Student: Which surface does the binder cover on our target, a bacterial single-stranded DNA-binding protein?

Tutor: Mostly a face of beta strands and their connecting loops, where aromatic and aliphatic side chains lie among charged and polar ones. All structures and binding outcomes here are predictions, with no experimental affinity data behind them.

Student: The target sequence is: MASLNKVILIGNLGKDPEVKYLPSGIKLAKFSIATSERYKKGENWEEKTEWHNIVSFGKIAERAGDILKKGTSVYLEGRISTNAWETETGEKRHRTEIIASNLMALANRKEFQQETSGNEMSQPPMQQTVSEPPVDSVNDIDDDLPF

The starting binder, a 76-residue minibinder, is: SSEEREELIKDILPYTEFLLDQLFEKARQKGSRELMRAARAFQRLLDYFKPNVNKITVEEPQAPANAVPAVLAAAQ

Computed backbone of the complex, before any changes:
């Protein structure tokens, strides 16, 4: 039979990736991605956030360490893997992770520098609410990103 | 130490799956039957030893691929 194990996620990192090395020198990077959904419960809308544990190796880990940081929006492809083992005391443990096969930082609007730091100023021009005029139509809602 | 060993195992298990995936992908890209055969042999070896790694205590591995399920016998 045909089978498929593919995960595709778009979400945000909760903190910087944890980078470490296997004894062989291979780099690995671990991080979590949050995804959120809104759904209706009764008369109200609620939001559910799911955290996904990601592990990456080799060049993918190098890339993760180079380009991802807390809050980064990321597109990720991978597969789900669950491993089980017993501790020396006989307890059974298992851990589910997503092994990354590709990842890409989504356009993280270059943090608008000092956007808040000079809150008063005259500031840089672009600060203005820029009129991103048009595309604006949804403007104020333009961002629900979970940062 | 025991904690360090457990941490290492948690990192190594997914790494072996990652390596196997890379090997299959390369075999596909090159269209090499030999590489595909090697990837499948490696997968069988990992599956055979994986219970031992997943069980730090001494339990026998699952019967290897030669366990003939009653289902196969019934299908014949």
């Amino acid at each position: 039979m045909a089978s498929l194990n593919k995960v595709i996620l778009i979400g945000n990192l909760g903190k910087d990736p944890e980078v470490k090395y296997l004894p062989s020198g291979i780099k690995l990077a671990k991080f979590s991605i949050a995804t959120s959904e809104r759904y209706k419960k009764g008369e109200n809308w609620e939001e559910k956030t799911e955290w996904h544990n990601i592990v990456s190796f080799g060049k993918i880990a190098e890339r993760a360490g180079d380009i991802l940081k807390k809050g980064t929006s990321v597109y990720l492809e991978g597969r789900i893997s669950t491993n089980a083992w017993e501790t020396e005391t006989g307890e059974k443990r298992h851990r589910t992770e997503i092994i990354a096969s590709n990842l890409m930082a989504l356009a993280n609007r270059k943090e608008f520098q000092q956007e808040t730091s000079g809150n008063e100023m005259s500031q840089p021009p672009m600060q203005q609410t820029v009129s991103e005029p048009p595309v604006d139509s949804v403007n104020d809602i333009d961002d629900d990103l979970p940062f | 130490s025991s904690e360090e060993r457990e941490e290492l195992i948690k990192d190594i298990l997914p790494y072996t799956e990652f390596l196997l995936d890379q090997l299959f992908e390369k075999a596909r890209q090159k269209g090499s039957r030999e590489l595909m055969r090697a990837a499948r042999a490696f997968q069988r070896l990992l599956d055979y030893f994986k219970p031992n790694v997943n069980k730090i205590t001494v339990e026998e591995p699952q019967a290897p691929a030669n366990a003939v399920p009653a289902v196969l016998a019934a299908a014949q």

The first mutant changes binder Arg5 to Ala, Leu13 to His, Glu17 to Leu and Lys50 to Leu. What do those residues touch?

Tutor: The model cannot place the starting binder confidently, so we cannot say. The mutant comes out behind in the prediction and is equally hard to place, leaving no contacts to explain the loss.

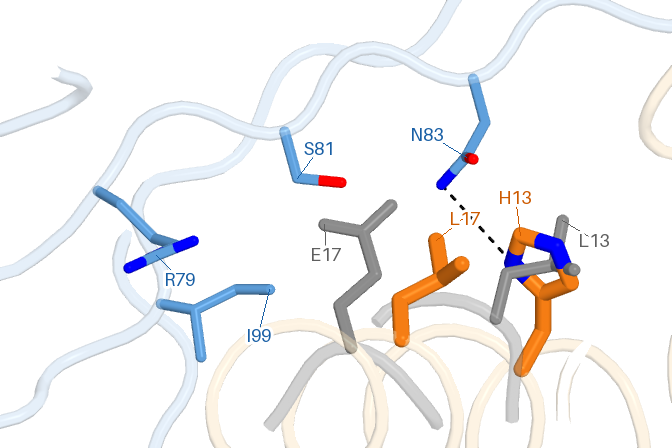
Binder Glu17 to Leu and Leu13 to His near target Arg79, Ser81, Asn83 and Ile99, with old side chains gray, new ones orange and target residues blue. Dashes in these pictures mark polar contacts in a single prediction; the description keeps to bonds found in a majority of the models.

Student: What about Pro14 to Val, in the binder's first helix?

Tutor: Pro14 has no known partner yet. Predicted binding is essentially unchanged, and the placement stays uncertain. Proline tends to disrupt helices, but replacing it with valine is not enough here.

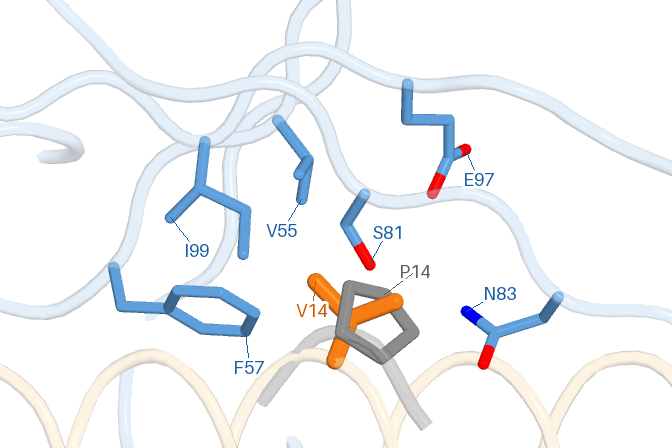
Binder Pro14 to Val near target Val55, Phe57, Glu97 and Ile99.

Student: And its neighbor, Tyr15 to Leu?

Tutor: Tyr15's contacts are also unknown. Predicted binding is reduced. The aromatic ring may offer something leucine lacks, though without a reliable pose that is a guess.

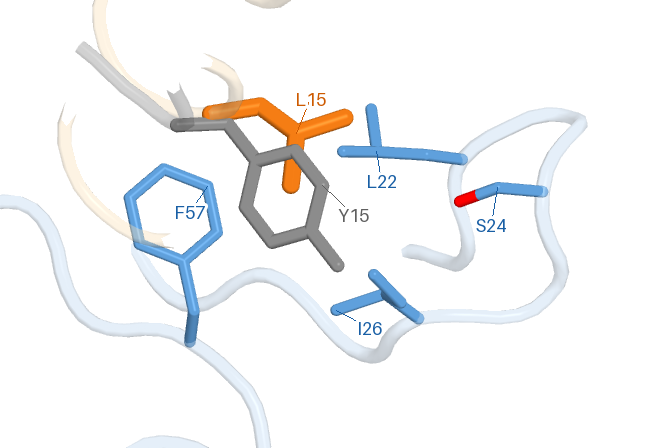
Binder Tyr15 to Leu near target Leu22, Ser24, Ile26 and Phe57.

Student: Suppose we combine Arg5 to Lys, Glu6 to Trp, Glu17 to His and Phe18 to Asn.

Tutor: All lie in the first helix, with no assignable contacts. The result is a predicted loss and another uncertain pose, so we cannot single out a cause. The starting sequence remains the working design.

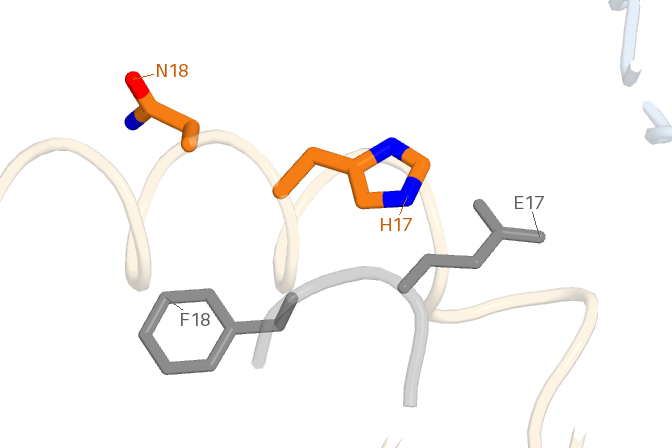
Binder Glu17 to His and Phe18 to Asn, with the old binder superimposed on the new pose and no target residue near enough to show.

Student: What if Phe18 alone changes, to Trp?

Tutor: Phe18 has no established partner either. This mutant comes out ahead in the prediction and becomes the working design. The binder now has a credible pose, with Trp18 resting against target Phe57 and Ile99. The larger ring probably covers that hydrophobic patch well enough to anchor the helix.

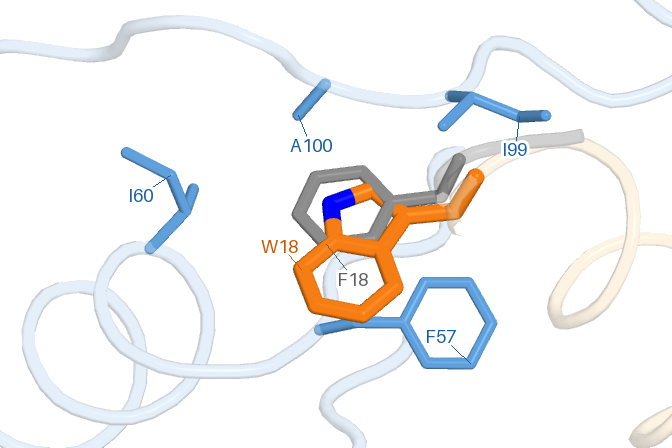
Binder Phe18 to Trp beside target Phe57, Ile60, Ile99 and Ala100.

Student: From there, take Glu6 to Gln, Asp11 to Gln, Leu13 to Asn and Asn54 to Met.

Tutor: Binder Glu6 pairs with target Arg93 and both hydrogen-bonds to and lies against Trp85. Asp11 forms salt bridges with target Lys20 and Lys30 and touches Leu28. Leu13 contacts target Asn83, and Asn54, in a binder loop, contacts Trp85. Predicted binding is sharply reduced, and the defined pose disappears. Neutral glutamine cannot make salt bridges, which is a plausible cause, although the other substitutions may contribute.

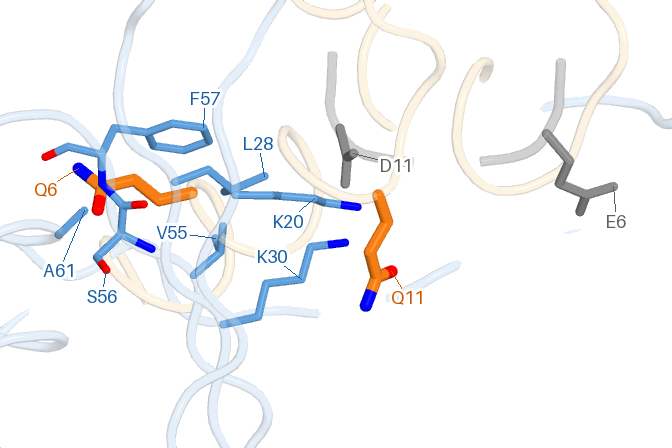
Binder Asp11 to Gln and Glu6 to Gln, superimposed on the earlier pose, with target Lys20, Leu28, Lys30 and Phe57.

Student: How about Arg5 to Ser, Asp11 to Trp, Lys50 to Thr and Asn54 to Gly?

Tutor: Binder Arg5 only grazes target Glu88, and Lys50, in the second helix, grazes Asn83. Asp11 and Asn54 have the contacts just described. By the model, this mutant is far less likely to bind, and it cannot be placed. I suspect the loss of Asp11's charge, but both this mutant and the previous one also replace Asn54.

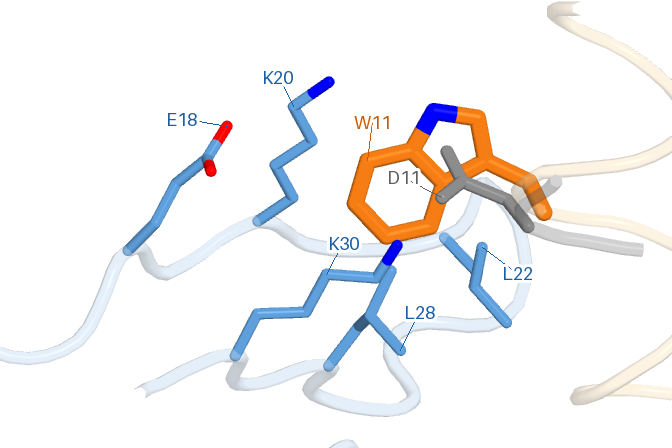
Binder Asp11 to Trp near target Lys20, Leu22, Leu28 and Lys30.

Student: What happens with Pro14 to Ser?

Tutor: In the working design, Pro14 sits against target Phe57. The substitution brings a large predicted loss and leaves the pose unresolved. In this background, a small polar side chain may not make up for proline's nonpolar contact.

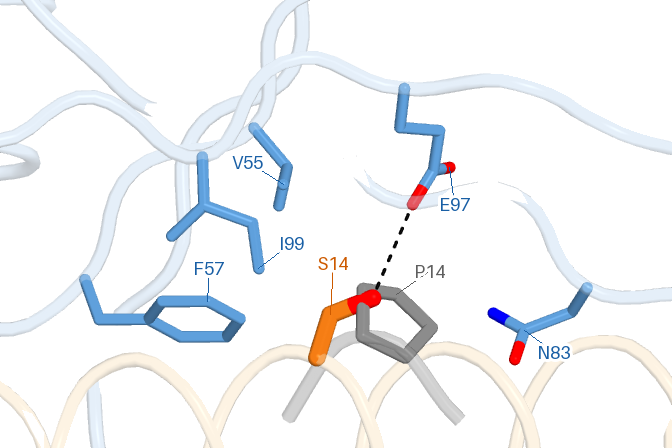
Binder Pro14 to Ser near target Val55, Phe57, Asn83, Glu97 and Ile99.

Student: And Pro14 to Ser together with Ile9 to Val, Lys10 to Leu and Lys50 to Arg?

Tutor: Binder Ile9 and Lys10 both lean on target Trp85, while Pro14 meets Phe57 and Lys50 brushes Asn83. Predicted binding is improved, so all four substitutions enter the working design.

Leu10 nestles against target Asn83, Trp85 and Arg95. Ser14 keeps the Phe57 contact and hydrogen-bonds to target Glu97, and Arg50 hydrogen-bonds to Asn83. Binder Glu7 gains a salt bridge to Lys30, and Asp11 one to Arg95, though Asp11 also nears the like-charged Glu97. Val9 has no lasting contact, and Leu13 leaves Asn83.

Replacing lysine with leucine beside the target's positive Arg95 may relieve repulsion, but no substitution can take sole credit. Serine's effect evidently depends on the accompanying changes.

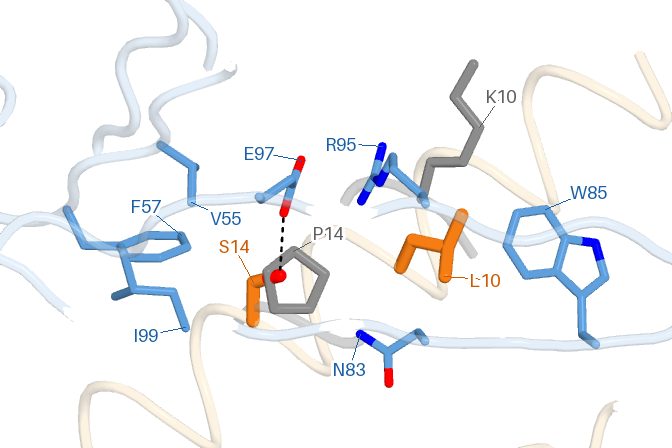
Binder Pro14 to Ser and Lys10 to Leu with target Phe57, Asn83, Trp85, Arg95 and Glu97.

Student: What about Pro64 to Leu, in the binder's third helix?

Tutor: Pro64 makes no persistent contact with the target. Even so, the mutant comes out far ahead in the prediction, and we carry it forward. Leu64 makes none either, but binder Arg50 adds hydrogen bonds to target Ser81 and the Thr82 backbone, and binder Val53 settles against Trp85. The effect looks indirect: leucine may steady the helix and help position the rest of the binder.

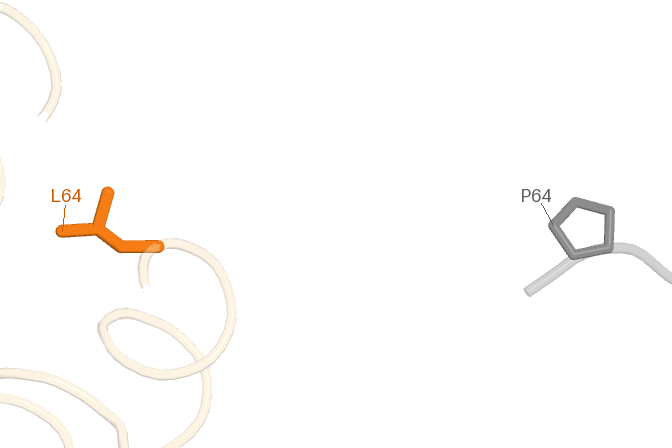
Binder Pro64 to Leu, with the old binder superimposed on the new pose and no target residue within the view.

Student: Does shortening Glu7 to Asp matter?

Tutor: Glu7 forms salt bridges with target Lys20 and Lys30. Predicted binding holds about level, so we keep glutamate. Asp7 pairs with target Arg95 instead, and binder Leu10 loses a backbone hydrogen bond to that arginine. This cluster of positive residues seems to offer either acid a partner.

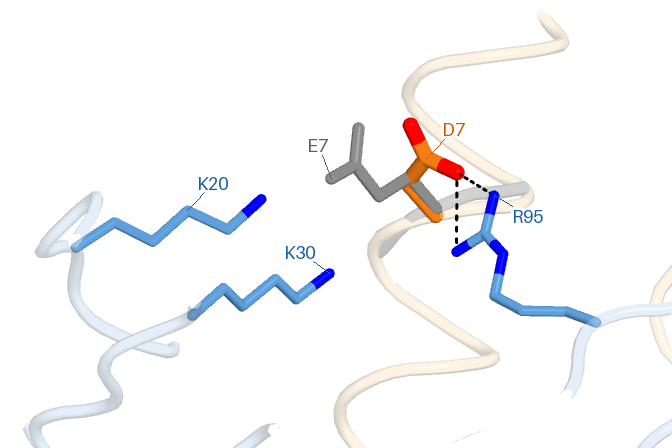
Binder Glu7 to Asp among target Lys20, Lys30 and Arg95.

Student: And Arg50 to Asp?

Tutor: Arg50 lies against target Asn83 and hydrogen-bonds to it, to Ser81 and to the Thr82 backbone. The mutant falls far behind in the prediction. Asp50 retains only the Asn83 interactions. Aspartate is probably too short to span this stretch of strand, and it cannot donate hydrogen bonds as arginine does.

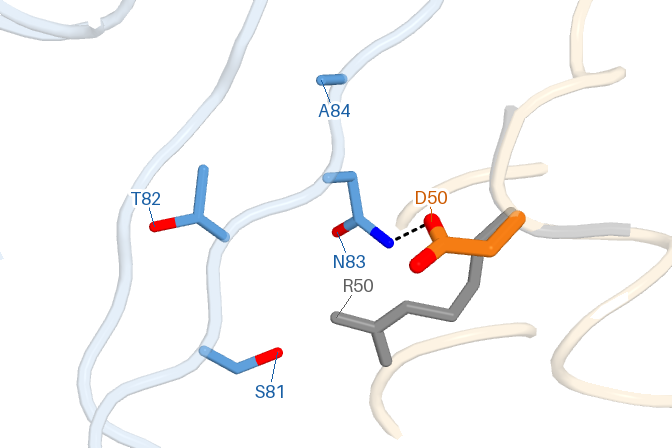
Binder Arg50 to Asp beside target Ser81, Thr82, Asn83 and Ala84.

Student: What does binder Gln22 to Ala do?

Tutor: Gln22, in the first helix, has no stable partner on the target. There is no clear predicted gain or loss. Alanine finds no partner either, suggesting this side chain is dispensable.

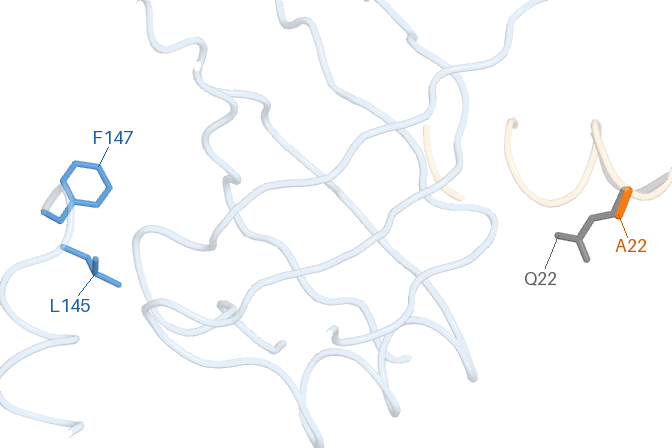
Binder Gln22 to Ala with target Leu145 and Phe147.

Student: And Leu72 to Ile?

Tutor: Leu72, in the third helix, has no regular contact with the target. The mutant is about as likely to bind, by the model. Ile72 also stays out of the interface, and its similar size and hydrophobicity probably disturb little.

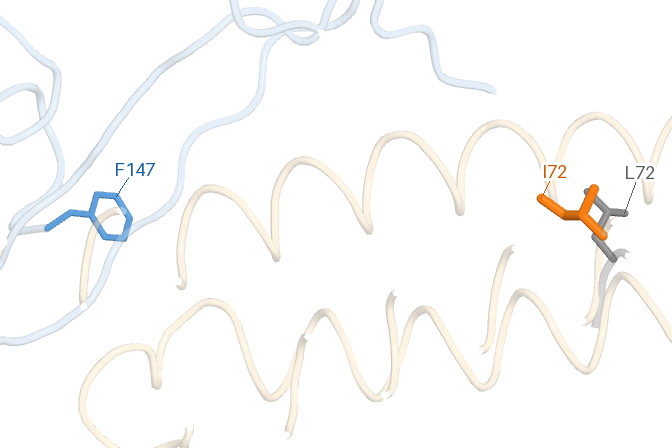
Binder Leu72 to Ile with target Phe147.

Student: In that same helix, what about Val68 to Asp?

Tutor: Val68 likewise lacks a lasting target contact. Predicted binding drops steeply. Asp68 gains no contact, so the interface does not explain this. A charge replacing a hydrophobic side chain may upset the binder's own packing.

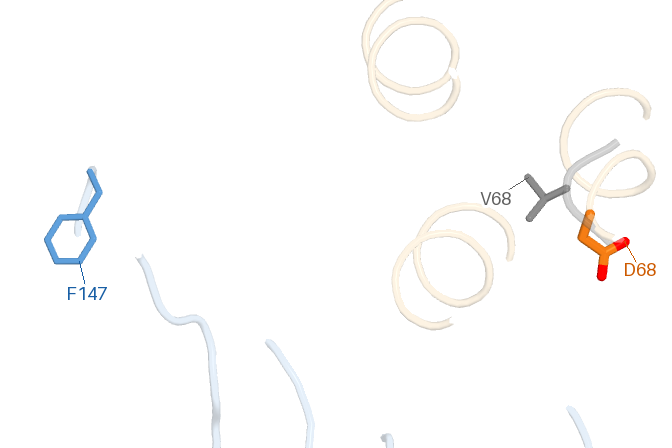
Binder Val68 to Asp with target Phe147.

Student: Consider Arg44 to Glu, Arg50 to Lys, Asn54 to His and Pro69 to Glu.

Tutor: Binder Arg44 and Pro69 have no steady partners. Arg50 spans target Ser81 to Asn83, and Asn54 now hydrogen-bonds to the target's Glu86 backbone. Together they leave predicted binding roughly unchanged, and none is kept.

Lys50 still bonds to Ser81 and lies against Asn83, which it also binds through a backbone hydrogen bond. His54 rests on target Thr87 and Glu88, Glu69 skims Ile26, and Glu44 stays clear. Another long hydrogen-bond donor appears workable at position 50, though gains and losses could be cancelling.

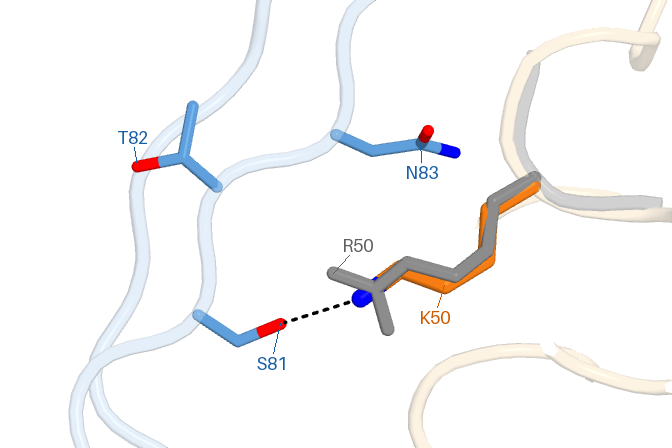
Binder Arg50 to Lys beside target Ser81, Thr82 and Asn83.

Student: What about Glu6 to Met, Glu7 to Arg, Leu10 to Arg and Leu23 to Pro?

Tutor: Binder Glu6 engages target Trp85 and Arg93, Glu7 pairs with Lys20 and Lys30, and Leu10 fits against Asn83, Trp85 and Arg95. Leu23 has no consistent target contact. The predicted loss is large, and the model no longer settles on a pose. Removing acids and adding arginines beside a positive surface probably causes repulsion, while Pro23 may damage the first helix.

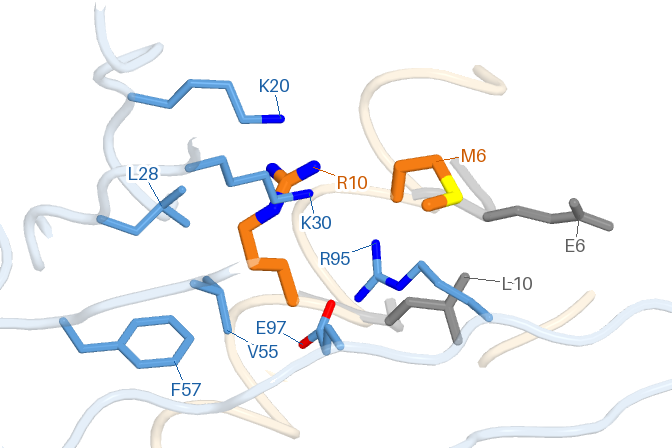
Binder Leu10 to Arg and Glu6 to Met, superimposed on the earlier pose, with target Lys20, Lys30, Arg95 and Glu97.

Student: Back at binder position 22, how does Gln22 to Ile fare?

Tutor: The glutamine, as before, has no fixed partner. Predicted binding stays much the same. Isoleucine picks up no lasting contact, which fits the alanine result: this position seems tolerant.

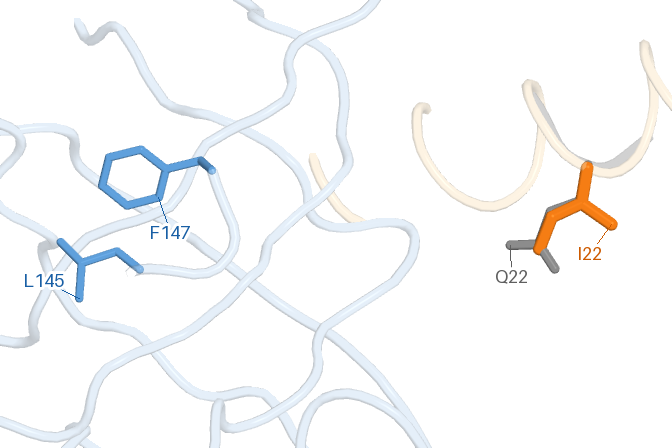
Binder Gln22 to Ile with target Leu145 and Phe147.

Student: And Leu8 to Tyr, Leu10 to Arg, Ser14 to Tyr and Leu72 to Glu?

Tutor: Binder Leu8 touches target Pro23, Leu10 sits against Asn83, Trp85 and Arg95, and Ser14 meets Phe57 and Glu97. Leu72 is outside the interface. This mutant is much less likely to bind, by the model, and its pose shifts.

Tyr14 spreads over target Val55, Phe57, Ser81, Asn83, Glu97 and Ile99 and hydrogen-bonds to the target backbone. Tyr8 keeps Pro23, Glu72 grazes Ser24, and binder Leu13 regains Asn83. However, Arg10, while still touching Trp85 and Arg95, brings its charge close to the positive Lys30 and Arg95. Binder Asp11 loses its Arg95 bridge, and Arg50 loses Ser81 and Thr82. Repulsion and displacement by the bulky tyrosine may outweigh the added contacts.

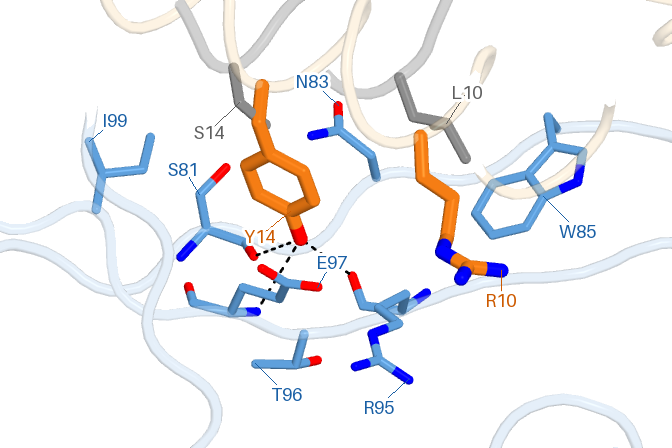
Binder Ser14 to Tyr and Leu10 to Arg with target Ser81, Asn83, Trp85, Arg95, Glu97 and Ile99.

Student: Which design is best overall?

Tutor: The one carrying Ile9 to Val, Lys10 to Leu, Pro14 to Ser, Phe18 to Trp, Lys50 to Arg and Pro64 to Leu. It comes out far ahead of the start in the prediction, with a confidently modelled interface.

Its sequence is: SSEEREELVLDILSYTEWLLDQLFEKARQKGSRELMRAARAFQRLLDYFRPNVNKITVEEPQALANAVPAVLAAAQ

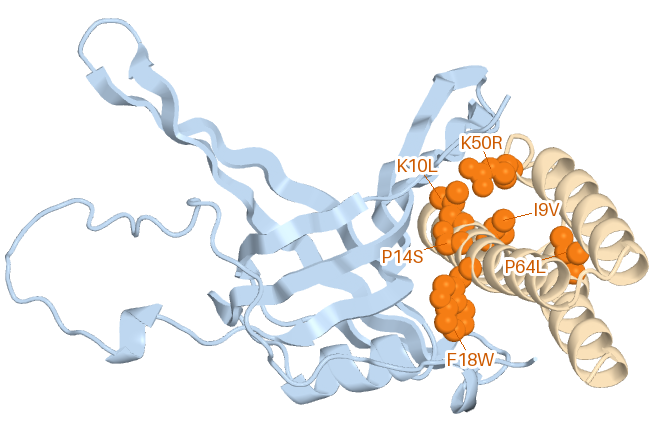
The final complex, with the target pale blue, the binder pale orange and side chains that differ from the start as orange spheres.

Student: So what does this target want from a binder?

Tutor: The predictions favor a first helix that combines hydrophobic anchors with acids. Binder Trp18 covers target Phe57, Ile60 and Ile99, Tyr15 lies on Leu22, Ile26 and Phe57, and Leu10 fits against Trp85 and Arg95. Acids at binder positions 6, 7 and 11 meet target Lys20, Lys30, Arg93 and Arg95, while binder Glu17 and Asp21 pair with Arg79. A small serine at 14 suits this arrangement, though not every background.

Beyond that helix, the predictions favor a long hydrogen-bond donor at binder position 50 for target Ser81 to Asn83, and leucine at 64 and valine at 68, probably to support the fold. Avoid aspartate at 50 or 68. On the weaker evidence of combined substitutions, also avoid positive charge at 7 or 10 and losing the acids at 6 and 11.